# Side-chain swaps in a nanobody against a Bacillales dextranase

The starting design is a nanobody (VHH) of 122 residues, modelled with all three of its CDR loops against a surface made largely of strands on a dextranase from Bacillales. The target sequence may represent a single domain of the enzyme. Every structure and outcome described here is computed, and none has been confirmed by experiment.

Target: MFSKQISVKFEAWVRMKNTTPTTARAEIQNYGGSAIYANISNNGVWKYISVSDIMVTNGQIDVGFYVDSPGGTTLHIDDARVTKQ

Starting design: QVQLQESGGGLVQAGGSLRLSCAVSGSIGEIIMMDWYRQAPGKQRELVASLRSYGRTDYADSVKGRFTITRDNAKNTVYLQMNSLKPEDTAVYYCHAAIDIGTRISELEDYWGQGTQVTVSS

Predicted structure:
């Protein structure tokens, strides 16, 4: 079964404070393919992250962020975008 | 290879203005952020102004209200308009670019210019 397919890019600026967590990542899901994880390694400054060539086959895409931390971690997200390539 | 070329430095009297330019050539990706840094003799290099893609700007407190960073995307050039210059603005000014080189999952690649001298006399 064919559906409309588009290639998209996800990008964002991220900043983690109180950065003793063991895991932080962007999670891209429910676009018609396997989940994509982009690790966030951060030292308290704003950093740019991107994921290119996401082939969306079902007209939707979910982008989320996961942080596994003992506590006190703050993740700030700015200028998050999904754009057609 | 990416190259950053600064221009527009020079000698100016206190209270005067200068406009620095930084042209980027040889880019292999998308320019995500362009910054100006400065370094005075005997001091550490400090961030002066930054401009993200999509227009967000940040300034050092010491230059807020006096300096403005702008970008001409057609020329792949960033500018630093410096008004109300003070002797303490005397420094070598460096252009910096952060470029997304287009790999599947990317972080930015950093590139630096050679620097341009700004001297503000009293």
């Amino acid at each position: 079964m064919f559906s409309k397919q588009i290639s998209v890019k996800f990008e964002a600026w991220v900043r983690m404070k109180n950065t003793t967590p063991t895991t932080a990542r962007a999670e891209i899901q429910n676009y018609g393919g396997s989940a994509i994880y982009a690790n966030i390694s951060n030292n308290g400054v704003w950093k740019y992250i991107s994921v290119s060539d996401i082939m969306v086959t079902n007209g939707q895409i979910d982008v989320g962020f996961y942080v596994d931390s003992p506590g006190g971690t703050t993740l700030h997200i700015d200028d998050a975008r999904v754009t057609k390539q | 290879q990416v190259q950053l070329q600064e221009s527009g430095g020079g000698l100016v009297q206190a209270g005067g203005s200068l406009r620095l330019s930084c042209a980027v050539s040889g880019s292999i990706g998308e320019i995500i952020m362009m910054d100006w840094y400065r370094q005075a003799p005997g001091k550490q290099r400090e961030l002066v102004a930054s401009l993200r893609s999509y227009g967000r700007t940040d300034y050092a407190d010491s230059v807020k209200g006096r300096f403005t960073i702008t970008r001409d995307n057609a020329k792949n050039t960033v500018y630093l308009q410096m008004n109300s210059l003070k002797p303490e603005d005397t420094a070598v000014y460096y252009c910096h670019a952060a470029i997304d080189i287009g790999t599947r999952i990317s972080e930015l690649e950093d590139y630096w210019g050679q620097g341009t001298q700004v001297t503000v006399s009293s």

Residues are numbered sequentially along each chain, not by an antibody scheme. In CDR1, binder I32 and M33 rest on target W13, and I32 also reaches target Y48. Binder E30 forms a salt bridge with target K9 but lies near the like charge of target E11.

In CDR2, binder R52 lies against target W13 and pairs with target D78 and D79, while binder R56 also pairs with D78. Binder Y54 contacts target E11 and R81.

In CDR3, binder R104 and S106 make main-chain hydrogen bonds with target S52 and S50, respectively. Binder D100 engages target K9, Y48 and S50, binder I105 meets target A38 and V51, and binder L108 leans on target Y48. Each variant is compared with the template, meaning the best design so far.

1. Carrying M33V/L108M, the binder is predicted to bind better than the starting design. Both positions keep their partners, with V33 on target W13 and M108 on target Y48. Elsewhere, binder R104 gains a hydrogen bond to the backbone of target D53, and binder S106 gains contact with Y48. Binder E30 is no longer close to target E11, while binder D100 loses its contacts with target K9 and Y48. The gain may come from this resettling, but neither swap can be credited alone. The variant becomes the template.

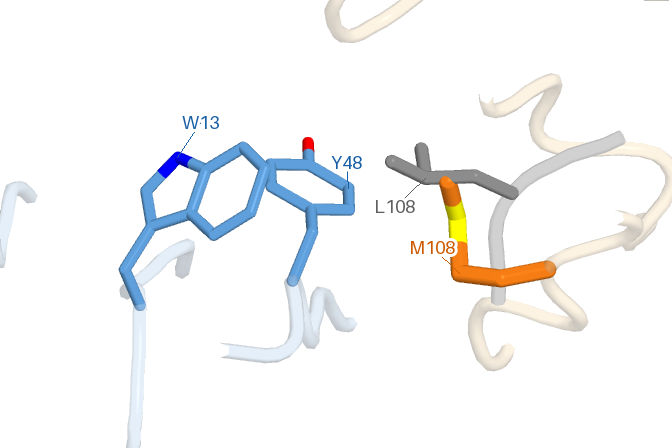
L108M beside target W13 and Y48, with the old side chain in gray, the new one in orange and the target residues in blue. These views use one predicted model apiece and draw its polar contacts as dashes; the text counts only contacts that most of the models share.

2. Introduced into the binder, S106A gives a predicted affinity that is severely compromised. In the template, this serine nestles against target Y48, I49 and S50, and it bonds to the S50 backbone through both its main chain and its side chain. With alanine, the binder cannot be placed reliably on the target. Alanine lacks only the hydroxyl, which suggests that this group helps anchor CDR3. The template keeps S106.

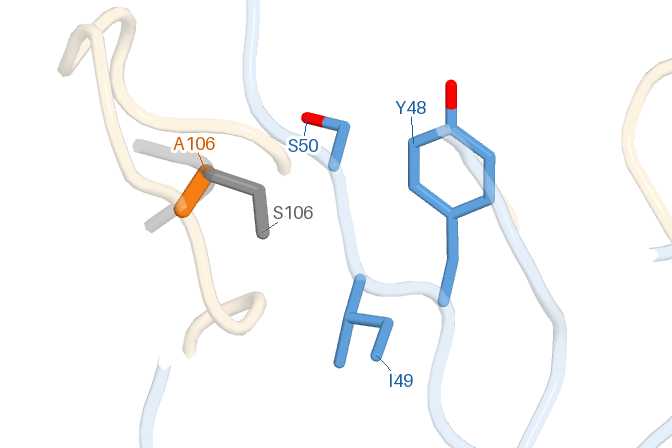
S106A shown with target Y48, I49 and S50.

3. R52I/Y54S, applied to this binder, yields a far looser binder in the prediction. Isoleucine cannot reproduce the arginine's salt bridges to target D78 and D79, and serine is probably too short to span target E11 and R81 as tyrosine does. No dependable complex emerges, and the two likely losses cannot be weighed separately. Both swaps are dropped.

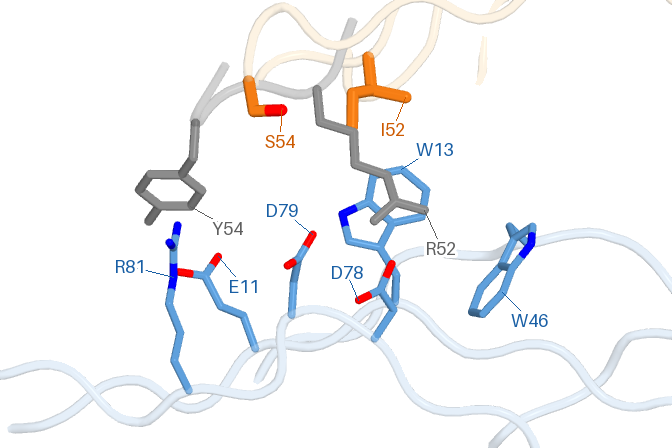
R52I/Y54S among target E11, W13, D78, D79 and R81.

4. Bearing the R104V swap, the binder is expected to bind the target less strongly. The arginine pairs its main chain with target S52 and also hydrogen bonds to the backbone of target S52 and D53, in a loop. Valine could in principle keep the main-chain pairing, but its side chain has no donors. That explanation is tentative because the variant's placement is uncertain. R104 stays.

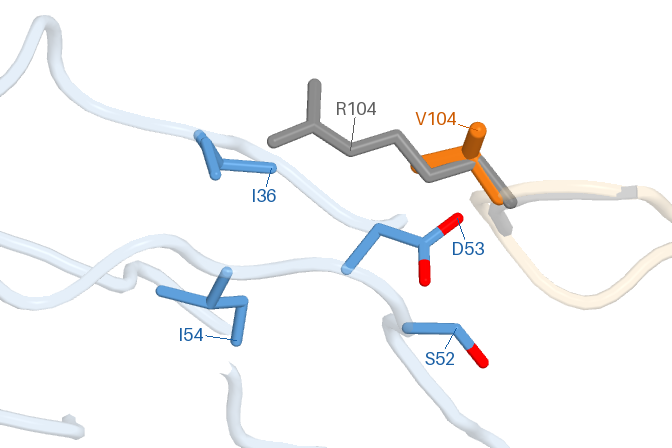
R104V near target I36, S52, D53 and I54.

5. With S106R in place, the modelled binder now binds the target much less readily. A long, charged side chain replaces a small one that fits closely along target Y48, I49 and S50. Crowding of that strand is a plausible cause, although there is no trustworthy structure to show it. The template is unchanged.

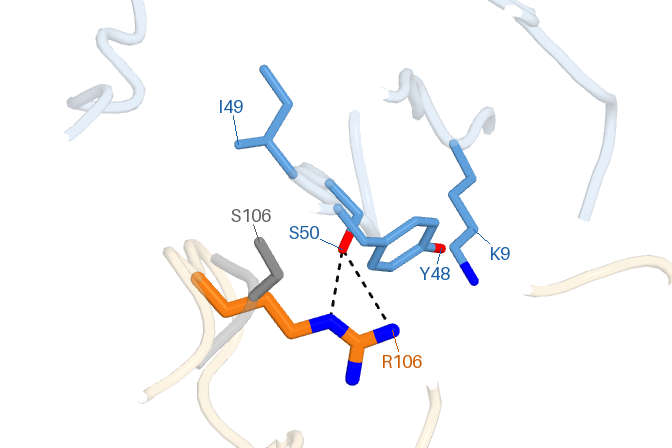
S106R with target K9, Y48, I49 and S50.

6. With R52W, the binder is predicted to hold the target far less firmly. Tryptophan offers a broad ring that might lie against target W13, but it has no positive charge for target D78 and D79. The binder finds no convincing position, and either the lost charge or the added bulk could be responsible. R52 is retained.

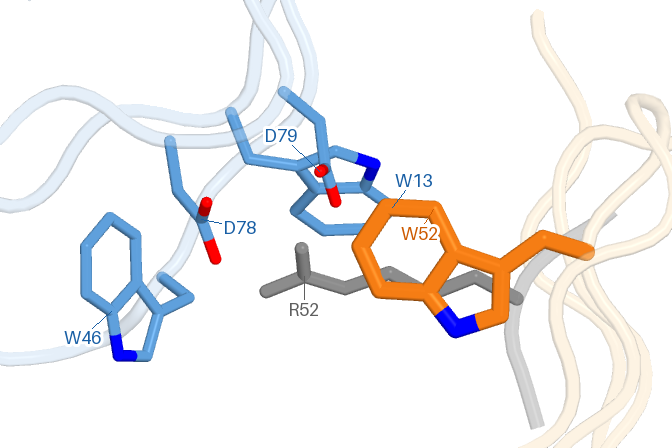
R52W beside target W13, W46, D78 and D79.

7. Carrying V33L/R52Y, the binder is computed to bind far worse than the template. Both original residues touch target W13. Tyrosine again removes the charge that pairs with target D78 and D79, while leucine enlarges a neighbouring side chain. The complex is too uncertain to interpret, and the result says little about leucine alone. Neither swap is kept.

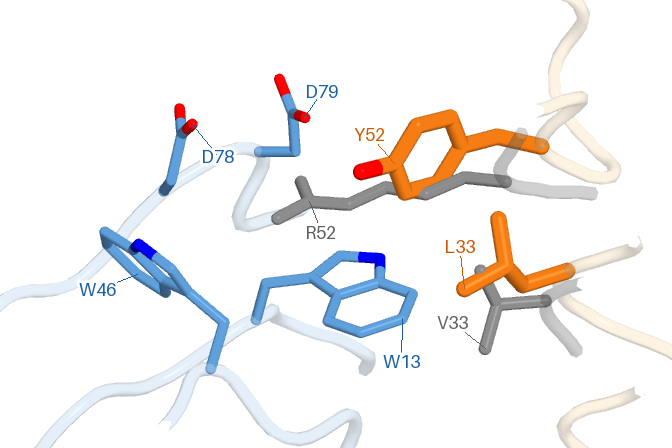
V33L/R52Y around target W13, W46, D78 and D79.

8. Introduced into the binder, S53K gives a predicted affinity that is greatly improved. The serine in this CDR2 position has no consistent contact with the target, whereas lysine reaches target E11 and forms a salt bridge. It also approaches the like charge of target K9, but the attraction apparently outweighs that cost. A previously idle position thus adds an interaction without giving one up. This variant becomes the template.

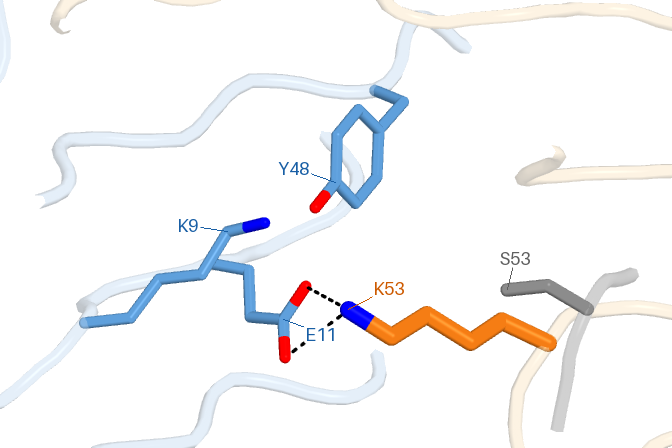
S53K with target K9, E11 and Y48.

9. Y54K/S106R, applied to this binder, is expected to yield a much looser binder. It removes the tyrosine that lies against target E11 and R81 together with the serine bonded to target S50, and no clear binding arrangement remains. S106R is already very damaging by itself in variant 5, so the lysine's share is unknown. Both swaps are set aside.

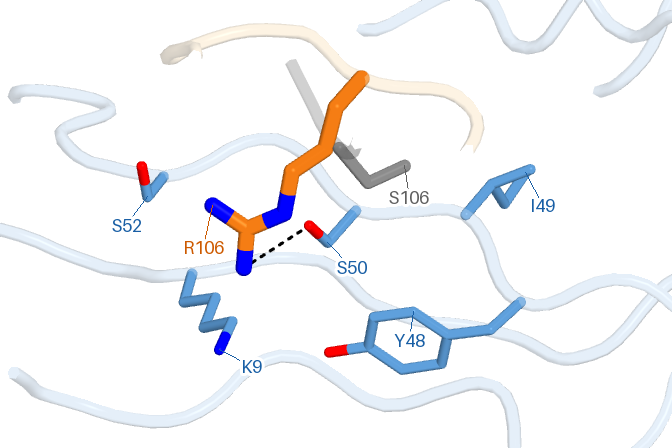
The S106R swap beside target K9, Y48, I49, S50 and S52.

10. Bearing the I32V swap, the binder is predicted to bind the target more strongly. Valine is one carbon smaller, yet it still touches target W13 and Y48. Binder K53 now rests against Y48 and hydrogen bonds to it, although binder E30 is again near the like charge of target E11. The smaller side chain may let the lysine settle more closely on the target. V32 joins the template.

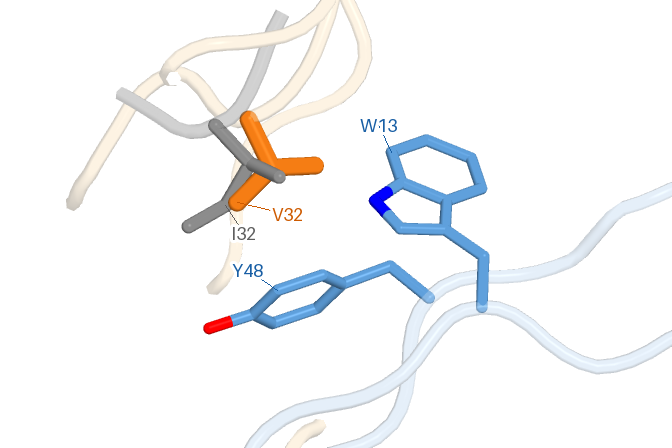
I32V against target W13 and Y48.

11. With R52G/R104Y in place, the modelled binder now binds the target far less readily. Glycine leaves no side chain to meet target W13, D78 or D79, and tyrosine is unlikely to copy the arginine's bonds to the backbone of target S52 and D53. With two loops altered and no reliable complex, the damage cannot be apportioned. Both arginines remain in the template.

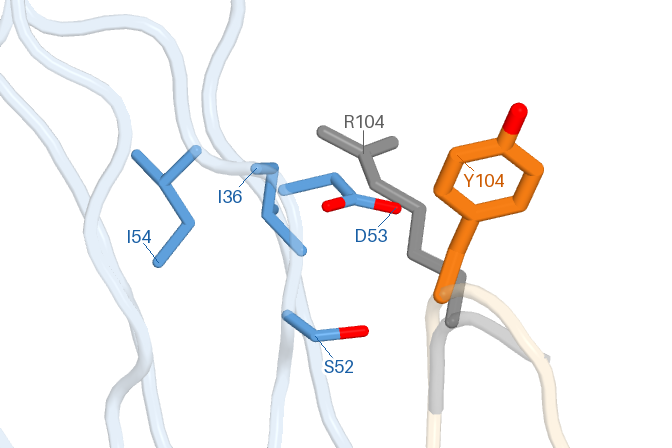
The R104Y swap near target I36, S52, D53 and I54.

12. With Y54K/D100Y, the binder is expected to hold the target much less firmly. In the current template, binder D100 touches target Y48 and hydrogen bonds to target S50, and a bulky ring may not fit there. Lysine at binder position 54 could attract target E11, but it would also face target R81. These are inferences, since the variant's position on the target is unresolved. Neither swap goes forward.

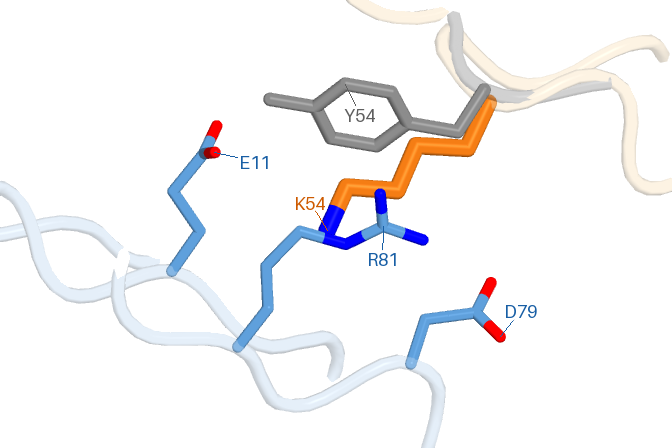
Y54K with target E11, D79 and R81, the variant superimposed on the earlier design's pose.

13. Carrying S106Q, the binder is predicted to bind far worse than the template. Glutamine keeps the main-chain bond to target S50 and reaches the backbone of target N39, but it gives up the serine's side-chain bond to S50 and its contact with target Y48. Binder V32 also comes off target W13, binder K53 no longer rests on Y48, and binder R104 loses its bond to target D53. The longer side chain seems to shift the interface, and a regained salt bridge from binder D100 to target K9 does not compensate. S106 stays.

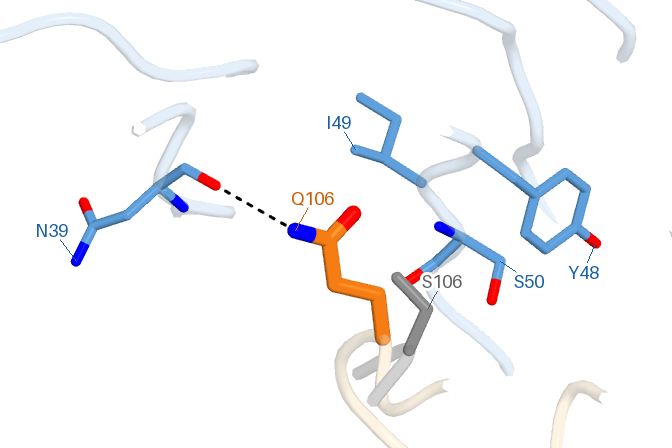
S106Q alongside target N39, Y48, I49 and S50.

14. Introduced into the binder, Y54Q gives a computed affinity that is sharply reduced. Tyrosine hydrogen bonds to target E11 and lies against both E11 and target R81, whereas glutamine only grazes those residues and target D79. A flexible polar group appears to be a poor substitute for a flat ring with a well-placed hydroxyl. The template keeps Y54.

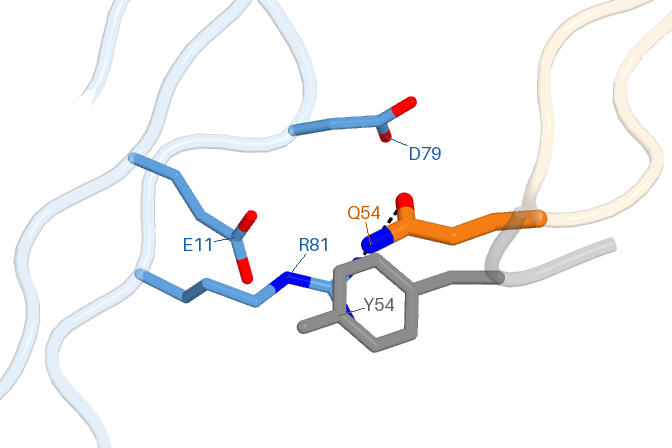
Y54Q beside target E11, D79 and R81.

15. D100S, applied to this binder, yields a far looser binder in the prediction. Serine still touches target Y48 but loses the hydrogen bond to target S50. Binder S106 gains a bond to S50 while losing contact with target Y48 and I49, and binder K53 no longer lies against Y48. The aspartate may therefore help hold CDR3 in position along the strand, and it is retained.

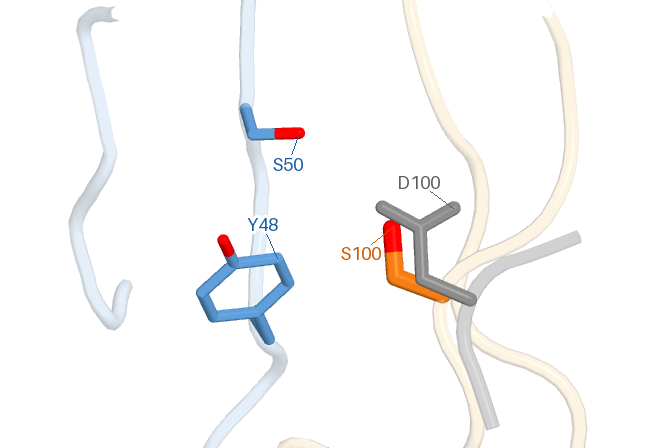
D100S with target Y48 and S50.

16. Bearing the R52K/I105T swaps, the binder is predicted to bind the target much less strongly. Lysine still lies on target W13 but, despite its charge, bridges neither target D78 nor D79. Threonine settles against target A38 and V51, which the template's isoleucine only brushes. Binder D100 gains bonds to target K9 and Y48, and binder E107 gains one to the backbone of target S41, while binder V32 and K53 lose their packing against W13 and Y48, respectively. The missing salt bridges are a likely cause, though this pair does not isolate them. Both swaps are dropped.

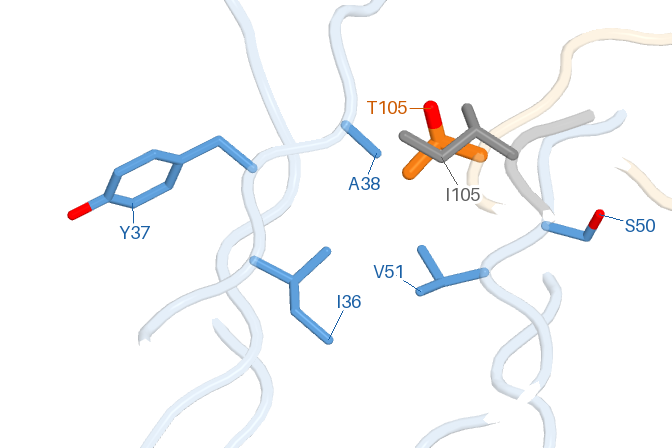
The I105T swap among target I36, Y37, A38, S50 and V51.

17. With R56K in place, the modelled binder binds the target about as before. Lysine preserves the arginine's salt bridge to target D78, so either long, positive side chain appears to serve here. With no clear gain, the template keeps R56.

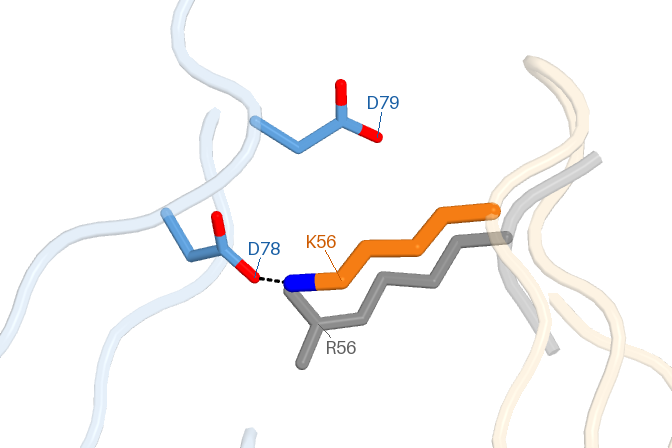
R56K beside target D78 and D79.

The best design overall is variant 10, which carries I32V/M33V/S53K/L108M. It is predicted to bind far better than the starting design, and its interface is modelled with confidence.

Final design: QVQLQESGGGLVQAGGSLRLSCAVSGSIGEIVVMDWYRQAPGKQRELVASLRKYGRTDYADSVKGRFTITRDNAKNTVYLQMNSLKPEDTAVYYCHAAIDIGTRISEMEDYWGQGTQVTVSS

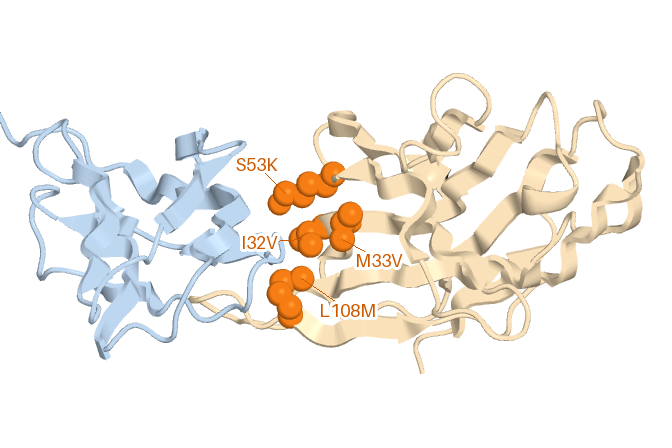
The whole final complex, with the target in pale blue, the binder in pale orange and the side chains that differ from the start as orange spheres.

Against this target, the predictions favor a positively charged CDR2 facing target E11, D78 and D79. Lysine at binder position 53 gives the largest gain, and position 56 accepts arginine or lysine. Position 52 appears to need arginine, which meets target W13 and both aspartates at once. Every variant that replaces it fares far worse, although only tryptophan is tried alone. Binder position 54 favors tyrosine against target E11 and R81.

Over target W13 and Y48, the predictions favor modest hydrophobic side chains: valine at binder position 32, and valine at 33 with methionine at 108, the last two supported only as a pair.

Along the target stretch from Y48 to D53, they favor a CDR3 that pairs through its main chain and adds side-chain hydrogen bonds from binder D100, R104 and S106. The changes to avoid are removing the hydroxyl or adding bulk at 106, shortening the side chains at 100 and 104, giving up the ring at 54, and assuming that any positive charge can stand in for the arginine at 52.